A nanobody against a DUF2285 protein, one change at a time

The starting nanobody sits against a largely helical surface of a DUF2285 domain-containing protein from Pseudomonadota. Its CDR1 meets charged side chains, CDR2 and CDR3 lie on mostly hydrophobic patches, and framework residues reach the target's C-terminal tail.

Target sequence: MLRPRLDAPIADEPPNSDQLTDYDEVHVIHYVILLDAERDRVAWEDVAREALLIDPDREPARARRAYETHLARARWMANSGWQQMLRAGGVNDLRRHAPD

Starting nanobody: QVQLQESGGGLVQAGGSLRLSCAASGSIRKIVVVDWDRQAPGKQRELVATIGPFGGAKYADSVKGRFTISRDNAKNTVYLQMNSLKPEDTAVYYCNALIQPSLYGFGDYWGQGTQVTVSS

The two are predicted to dock like this:
């Protein structure tokens, strides 16, 4: 499993795959934000701005697409994708780096 | 500010059990990922177990079947139950957590480690 990173580049759309991808592994924190924000009824514009780093006032179509596709992927991760990580056998070398 | 504290280490006979705890304190919205690592003298730090935000856990092959990672979200605490301990399990055990202090905030946090010593 690749380590989730706060600074991982965010694509406009996540991979459209029925398999777990490296993109998914590094973006787990964004998927958690999307699911928590939906539960808490946070406006999609705020989530796109703050989590996906796309300004909905300047690029509304891009921001909405990124929000919808990442939220859909986050739901898949919670229901199906995390199961693929459990089936992968032993823990891969998850190297942690000090934050500095 | 978020802090992690390990506890539960000590000296135990081979075949025995210990339960390590990693308690998070401070401004915590969610604990996202917790890893238990260990480092024996003269060896590289290695990942022992990990638990994710959706409840899944993974283990190093060397501990699979003997160790169980679990979490108690109400107490912001993660546990490592270590059964059938072997002298090869002797190490300093560290917890490392990716924690969400607020909806959009994330940080990596480390504990200071707890010594586990397994005598033959």
């Amino acid at each position: 499993m690749l380590r989730p990173r706060l600074d991982a580049p965010i694509a406009d759309e996540p991979p459209n795959s029925d398999q777990l991808t490296d993109y998914d592994e590094v973006h787990v924190i964004h998927y958690v934000i999307l699911l928590d924000a939906e539960r808490d009824r946070v406006a999609w514009e705020d989530v796109a701005r703050e989590a996906l780093l796309i300004d909905p006032d300047r690029e509304p179509a891009r921001a909405r697409r990124a929000y919808e596709t990442h939220l859909a992927r986050a739901r898949w991760m919670a229901n199906s994708g995390w199961q693929q990580m459990l089936r992968a056998g032993g823990v891969n070398d998850l190297r942690r780096h000090a934050p500095d | 500010q978020v802090q992690l504290q390990e506890s539960g280490g000590g000296l135990v006979q081979a075949g025995g059990s210990l339960r390590l705890s990693c308690a998070a304190s401070g401004s915590i919205r969610k604990i996202v990922v917790v890893d238990w690592d260990r480092q024996a003298p003269g060896k590289q730090r290695e990942l022992v177990a990990t638990i994710g935000p959706f409840g899944g856990a993974k283990y190093a092959d060397s501990v699979k079947g003997r160790f169980t990672i679990s979490r108690d979200n109400a107490k912001n605490t993660v546990y490592l139950q270590m059964n059938s301990l072997k002298p090869e399990d002797t190490a300093v055990y560290y917890c490392n957590a990716l924690i969400q202090p607020s909806l959009y905030g994330f940080g990596d946090y480390w504990g200071q480690g707890t010594q586990v010593t397994v005598s033959s």

Every structure and every effect on binding described here is a computed prediction, with no measurement behind it. Numbering runs sequentially along each chain rather than following an antibody scheme. Each variant is compared with the parent, meaning the best design so far, and changes are always in the binder.

The first change is F54R in CDR2, where the phenylalanine rests against target Leu35, Ala78 and Trp82. The calculation strongly disfavors it. No reliable pose emerges, probably because a charged, flexible side chain is a poor substitute for a ring on this nonpolar patch.

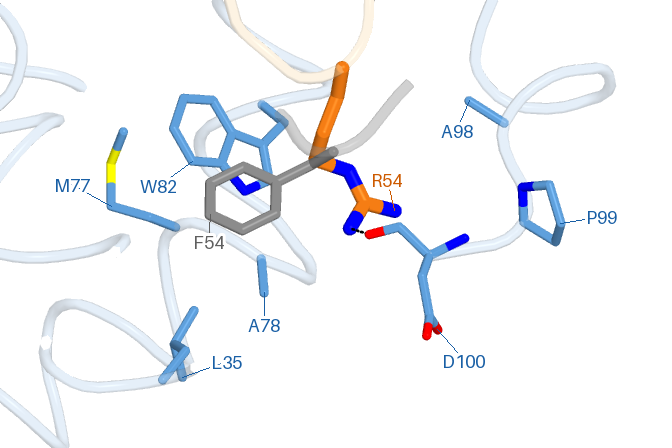
F54R near target Leu35, Ala78 and Trp82, with the old side chain gray, the new one orange and target residues blue. Only one of the repeated predictions is pictured each time, with dashes for its possible hydrogen bonds; the description keeps to bonds found in a majority of the models.

T50R replaces a CDR2 threonine that only grazes target Leu94. The result is a large predicted loss, and the binder's placement becomes uncertain. Arginine may be too bulky here, or may be repelled by nearby target Arg96.

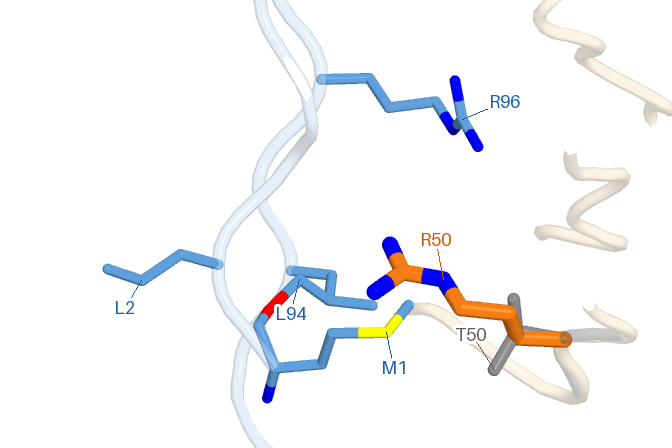
T50R laid onto the parent's pose, with target Met1, Leu94 and Arg96.

D35E lengthens a CDR1 acid that forms a salt bridge with target Arg96. It underperforms badly in silico, with no dependable pose. Since the charge is unchanged, the extra methylene presumably misplaces the carboxylate or crowds its neighbors.

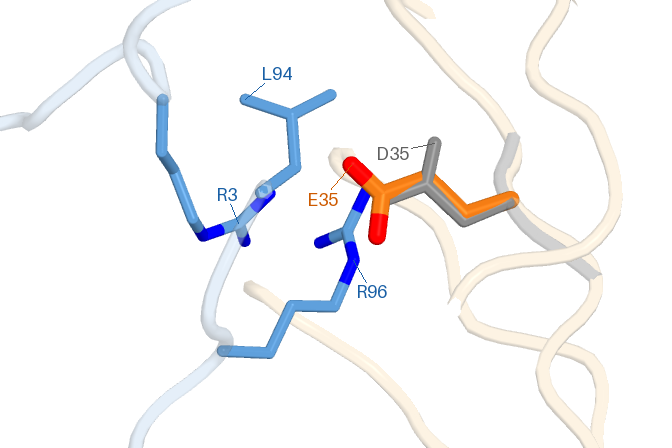
D35E laid onto the parent's pose, with target Arg3, Leu94 and Arg96.

R29S removes a CDR1 arginine that pairs with target Asp40 while sitting close to the like charge of target Arg39. The calculation disfavors it and settles on no clear pose. Serine can neither reach as far nor supply a charge, so the salt bridge seems worth more than the repulsion costs.

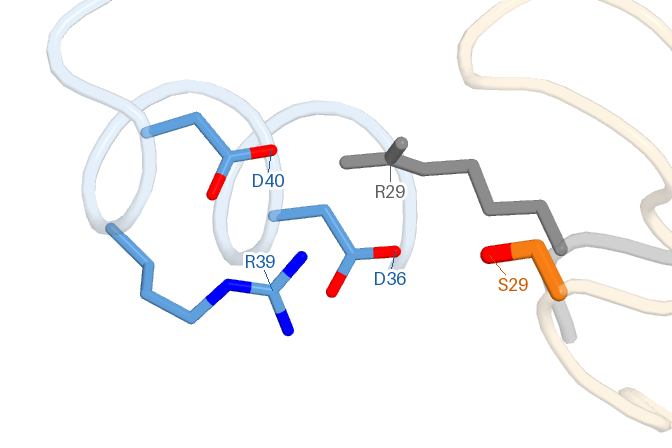
R29S with target Asp36, Arg39 and Asp40.

R29K puts lysine at the same position, again replacing the partner of target Asp40. The prediction is essentially unchanged, and the parent stays. Lysine keeps that salt bridge and lies against target Asp36, which also gains a hydrogen bond from binder Gln100. Either long, positive side chain appears to serve.

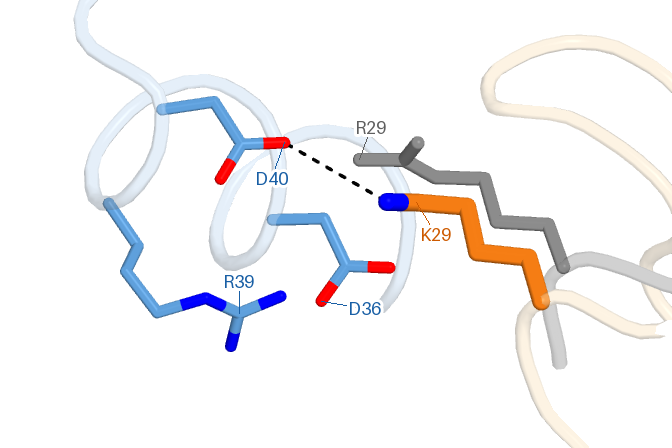
R29K with target Asp36, Arg39 and Asp40.

N96Y swaps a CDR3 asparagine that just brushes target Arg96. It comes out level in silico and is not kept. The tyrosine only skims target Arg95, so the larger ring apparently finds little to hold.

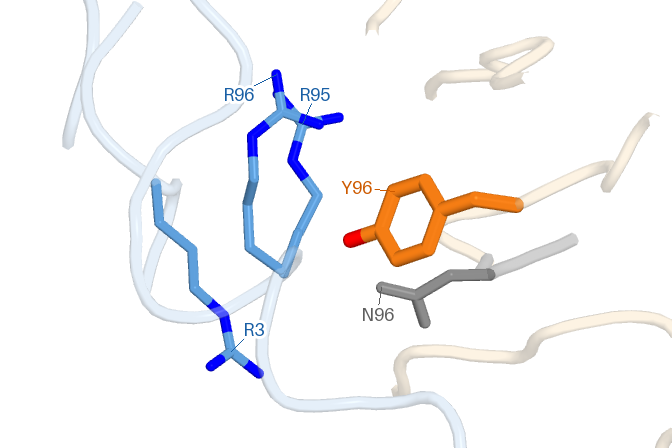
N96Y with target Arg3, Arg95 and Arg96.

Y104N alters the CDR3 tyrosine nestled among target Ile33, Val47, Glu50 and Ala51. The modelled interface deteriorates sharply, leaving no trustworthy pose. A short, polar amide probably cannot cover the surface that the ring did.

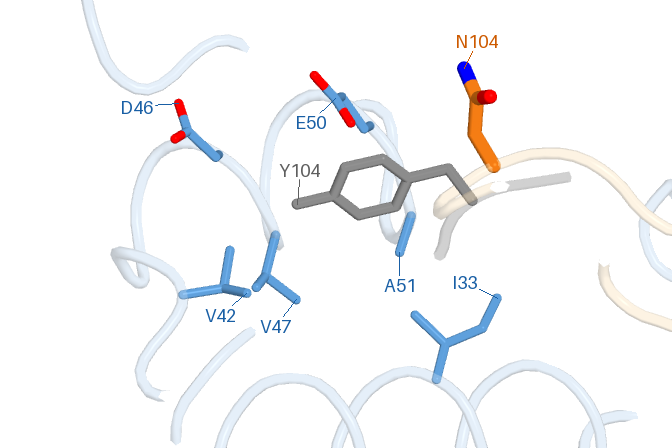
Y104N with target Ile33, Val47, Glu50 and Ala51.

L103A trims the neighboring leucine, which touches target Ala37. This brings a large predicted loss and an unresolved pose. The contact looks modest, but the leucine may help seat this stretch of CDR3 against the helix.

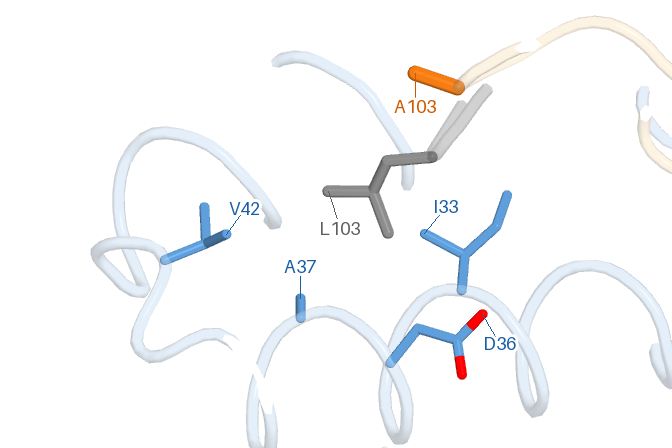
L103A with target Ile33, Asp36, Ala37 and Val42.

G56I adds a side chain to a CDR2 glycine at the fringe of target Trp82 and Leu86. The calculation is indifferent, so glycine stays. The isoleucine does pack against Trp82. Elsewhere, binder Arg29 pairs with target Asp36, binder Val33 meets target Pro4, and binder Asp35 pairs with target Arg3. Extra contacts evidently need not add up to a predicted gain.

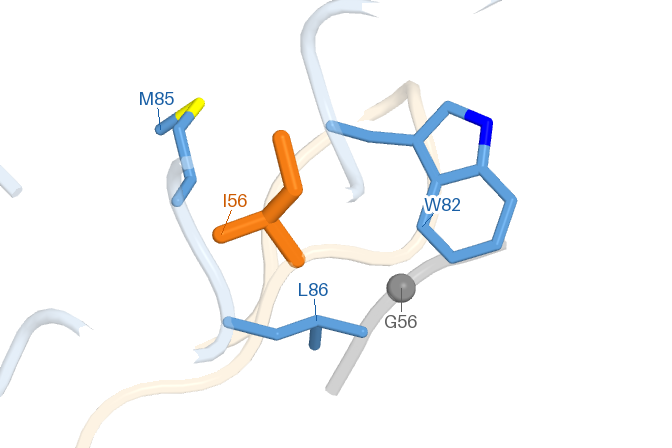
G56I with target Trp82, Met85 and Leu86.

Y104L puts leucine in place of the ring that contacts target Ile33, Val47, Glu50 and Ala51. It underperforms in silico, though less severely than asparagine, and again the pose is uncertain. Hydrophobicity seems to recover part of what tyrosine offers, with the rest perhaps depending on its size, flat shape or hydroxyl.

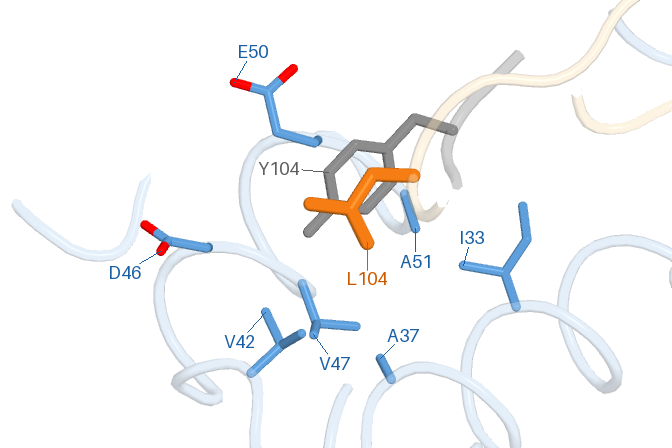
Y104L with target Ile33, Val47, Glu50 and Ala51.

L98M exchanges a CDR3 leucine that leans on target Ile29. There is neither a predicted gain nor a loss, and it is set aside. Methionine reaches target Pro4 and Leu6 as well as Ile29, while binder Lys58 loses touch with target Leu86. The position appears to accept either nonpolar side chain.

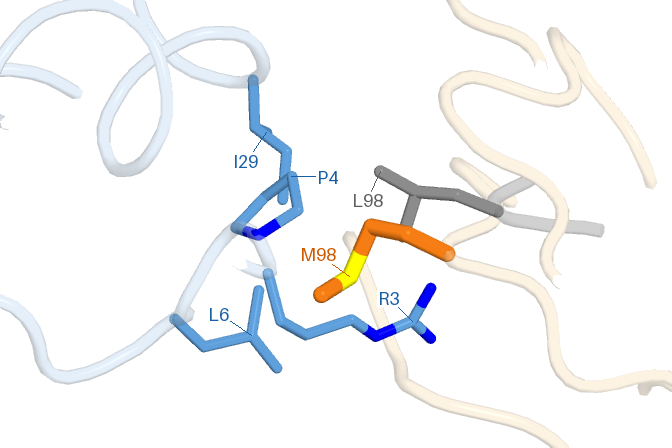
L98M with target Pro4, Leu6 and Ile29.

Y59N replaces a CDR2 tyrosine in marginal contact with target Val91. The modelled interface improves, and this variant becomes the parent. Asparagine makes no lasting contact with the target, though binder Leu47 now meets target Asn92. The contacts do not really explain the gain, which may be indirect.

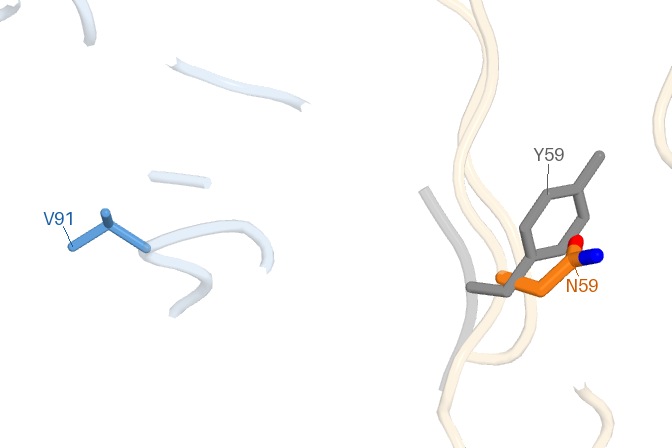
Y59N with target Val91.

P53R, made on the new parent, replaces a CDR2 proline that sits against target Val32 and Trp82. It is disfavored by the calculation. The pose shifts, arginine hardly reaches Val32, and the backbone hydrogen bond from binder Gly55 to target Trp82 disappears. New contacts, such as binder Phe54 with target Val28, do not make up for it. Proline probably both fits this nonpolar spot and holds the loop in shape.

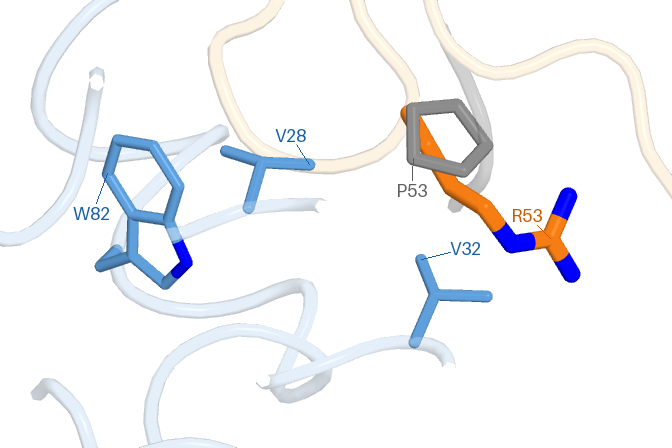
P53R with target Val28, Val32 and Trp82.

F106L shrinks a CDR3 phenylalanine lying on target Arg5, Leu6 and Ile29. The predicted gain is large, and the change is carried forward alongside Y59N. Leucine keeps Leu6 and Ile29, while binder Pro53 picks up target Val28 and binder Leu98 picks up target Arg3. Some contacts go, including the hydrogen bond from binder Gly55 and the packing of binder Leu47 on target Asn92. A smaller side chain that still spans Leu6 and Ile29 may let the loops settle more comfortably.

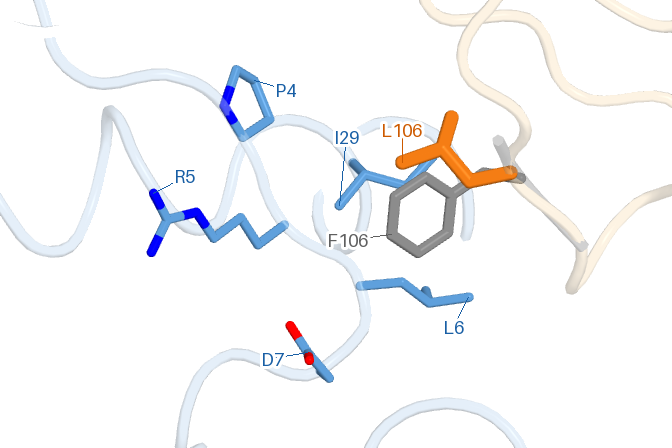
F106L with target Arg5, Leu6 and Ile29.

L103G strips away a leucine that, in this parent, rests on target Ile33. The variant underperforms heavily in silico and yields no convincing pose. As with alanine, the likely cause is lost hydrophobic bulk, and glycine may loosen the loop too.

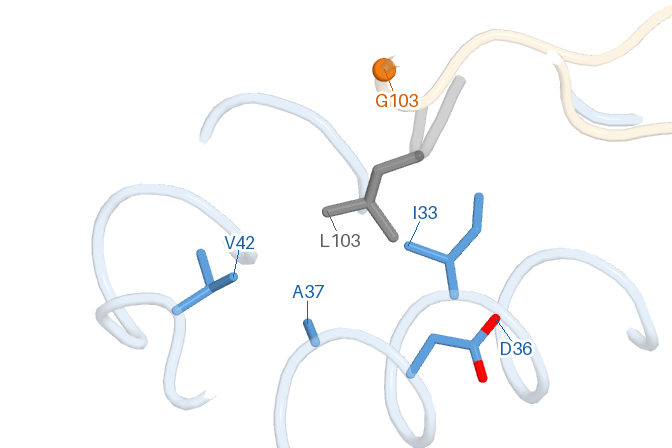
L103G with target Ile33, Asp36, Ala37 and Val42.

D108Y replaces a CDR3 aspartate that forms a salt bridge with target Arg3. The calculation rates it about equal, so aspartate is retained. Tyrosine lies against target Arg3, Leu94 and Arg95 and hydrogen bonds to the backbone of the latter two. However, binder Asp35 and Asn96 lose their polar links to Arg3. It looks like an even trade of the network around that arginine for a hold on the tail.

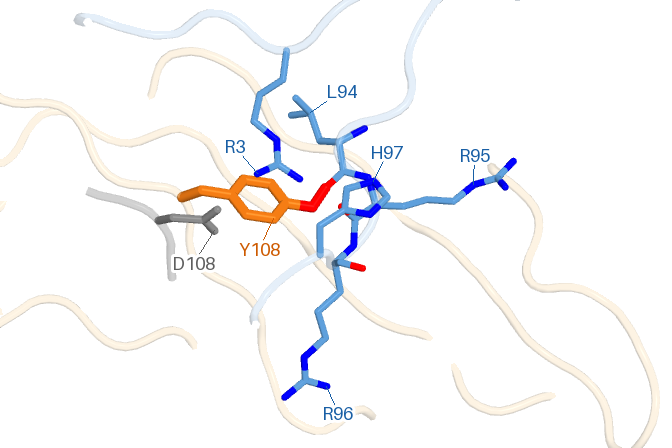
D108Y with target Arg3, Leu94 and Arg95.

L106P substitutes proline for the leucine spanning target Leu6 and Ile29. The modelled interface deteriorates greatly. Proline keeps only Ile29, the binder shifts, and the salt bridges from binder Arg29 to target Asp40 and from binder Asp35 to target Arg3 are lost. Smaller is not always better here: proline probably lacks the reach and also constrains the backbone.

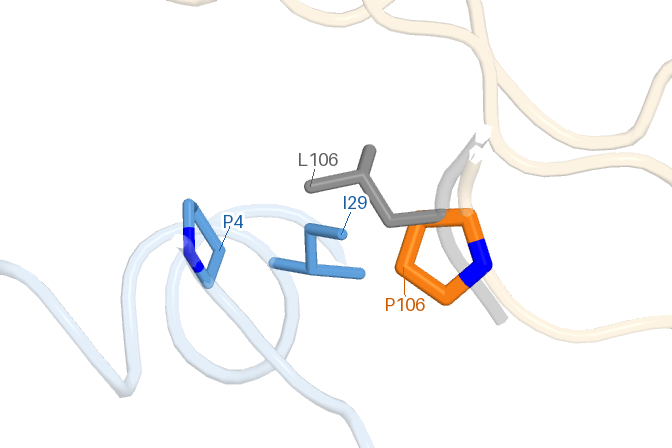
L106P with target Pro4 and Ile29, the parent laid onto the new pose.

F54D puts an acid in place of the ring now surrounded by target Tyr31, Val32, Leu35, Met77, Ala78 and Trp82. A large predicted loss follows. Aspartate retains only Trp82. Given the arginine result, this pocket seems to reject either charge and to need nonpolar bulk.

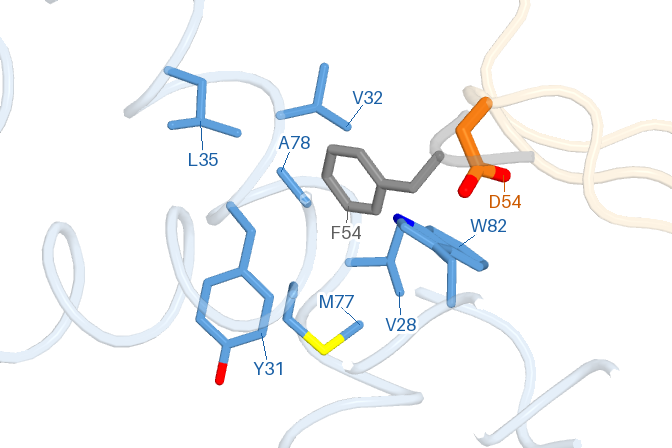
F54D with target Tyr31, Val32, Leu35, Met77, Ala78 and Trp82.

L98M returns on the current parent, where the leucine touches target Arg3 and Pro4. Again the prediction hardly moves, and leucine stays. Methionine makes the same contacts, which suggests the two are interchangeable in this setting as well.

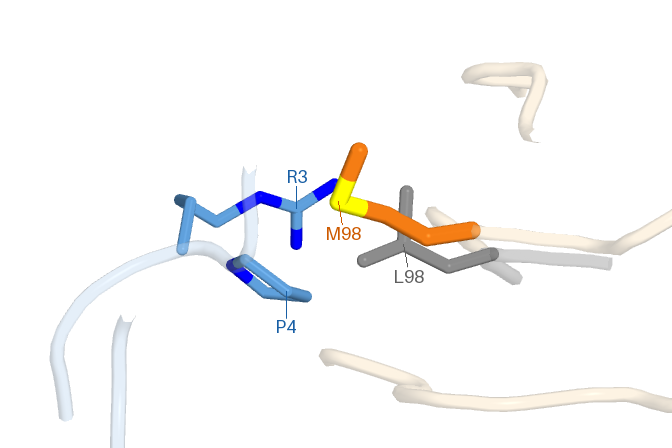
L98M with target Arg3 and Pro4.

The best design overall carries Y59N and F106L. The calculation strongly favors it over the start and models its interface with confidence.

Final nanobody: QVQLQESGGGLVQAGGSLRLSCAASGSIRKIVVVDWDRQAPGKQRELVATIGPFGGAKNADSVKGRFTISRDNAKNTVYLQMNSLKPEDTAVYYCNALIQPSLYGLGDYWGQGTQVTVSS

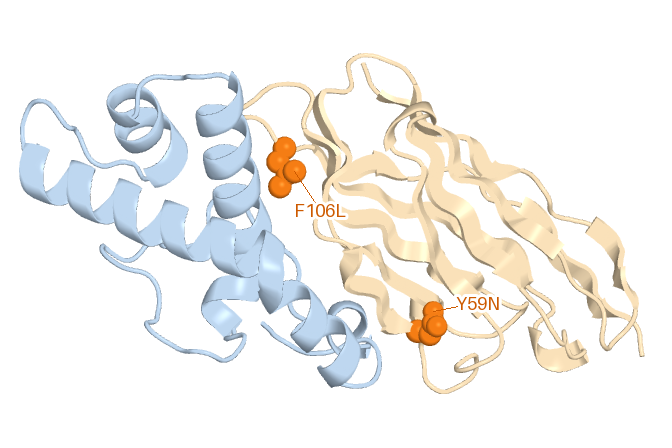
The final complex, with the target pale blue, the binder pale orange and the side chains changed by Y59N and F106L as orange spheres.

For this target, the predictions favor a binder that covers its hydrophobic patches with side chains of the right size. Binder Phe54 fills the pocket around target Leu35, Met77, Ala78 and Trp82, with Pro53 beside it on target Val28 and Val32. In CDR3, the preferred residues are leucine at 103 against target Ile33, tyrosine at 104 against target Ile33, Glu50 and Ala51, and leucine rather than phenylalanine at 106 against target Leu6 and Ile29.

Around those patches, the predictions favor arginine or lysine at binder position 29, facing target Asp36 and Asp40, and aspartate at binder position 35, which ends up paired with target Arg3. Asparagine is preferred to tyrosine at 59, for unclear reasons. Binder positions 56, 96, 98 and 108 tolerate the alternatives tried without predicted benefit. The changes to avoid, by these calculations, are a charge at 54, arginine at 50 or 53, serine at 29, glutamate at 35, smaller side chains at 103 or 104, and proline at 106.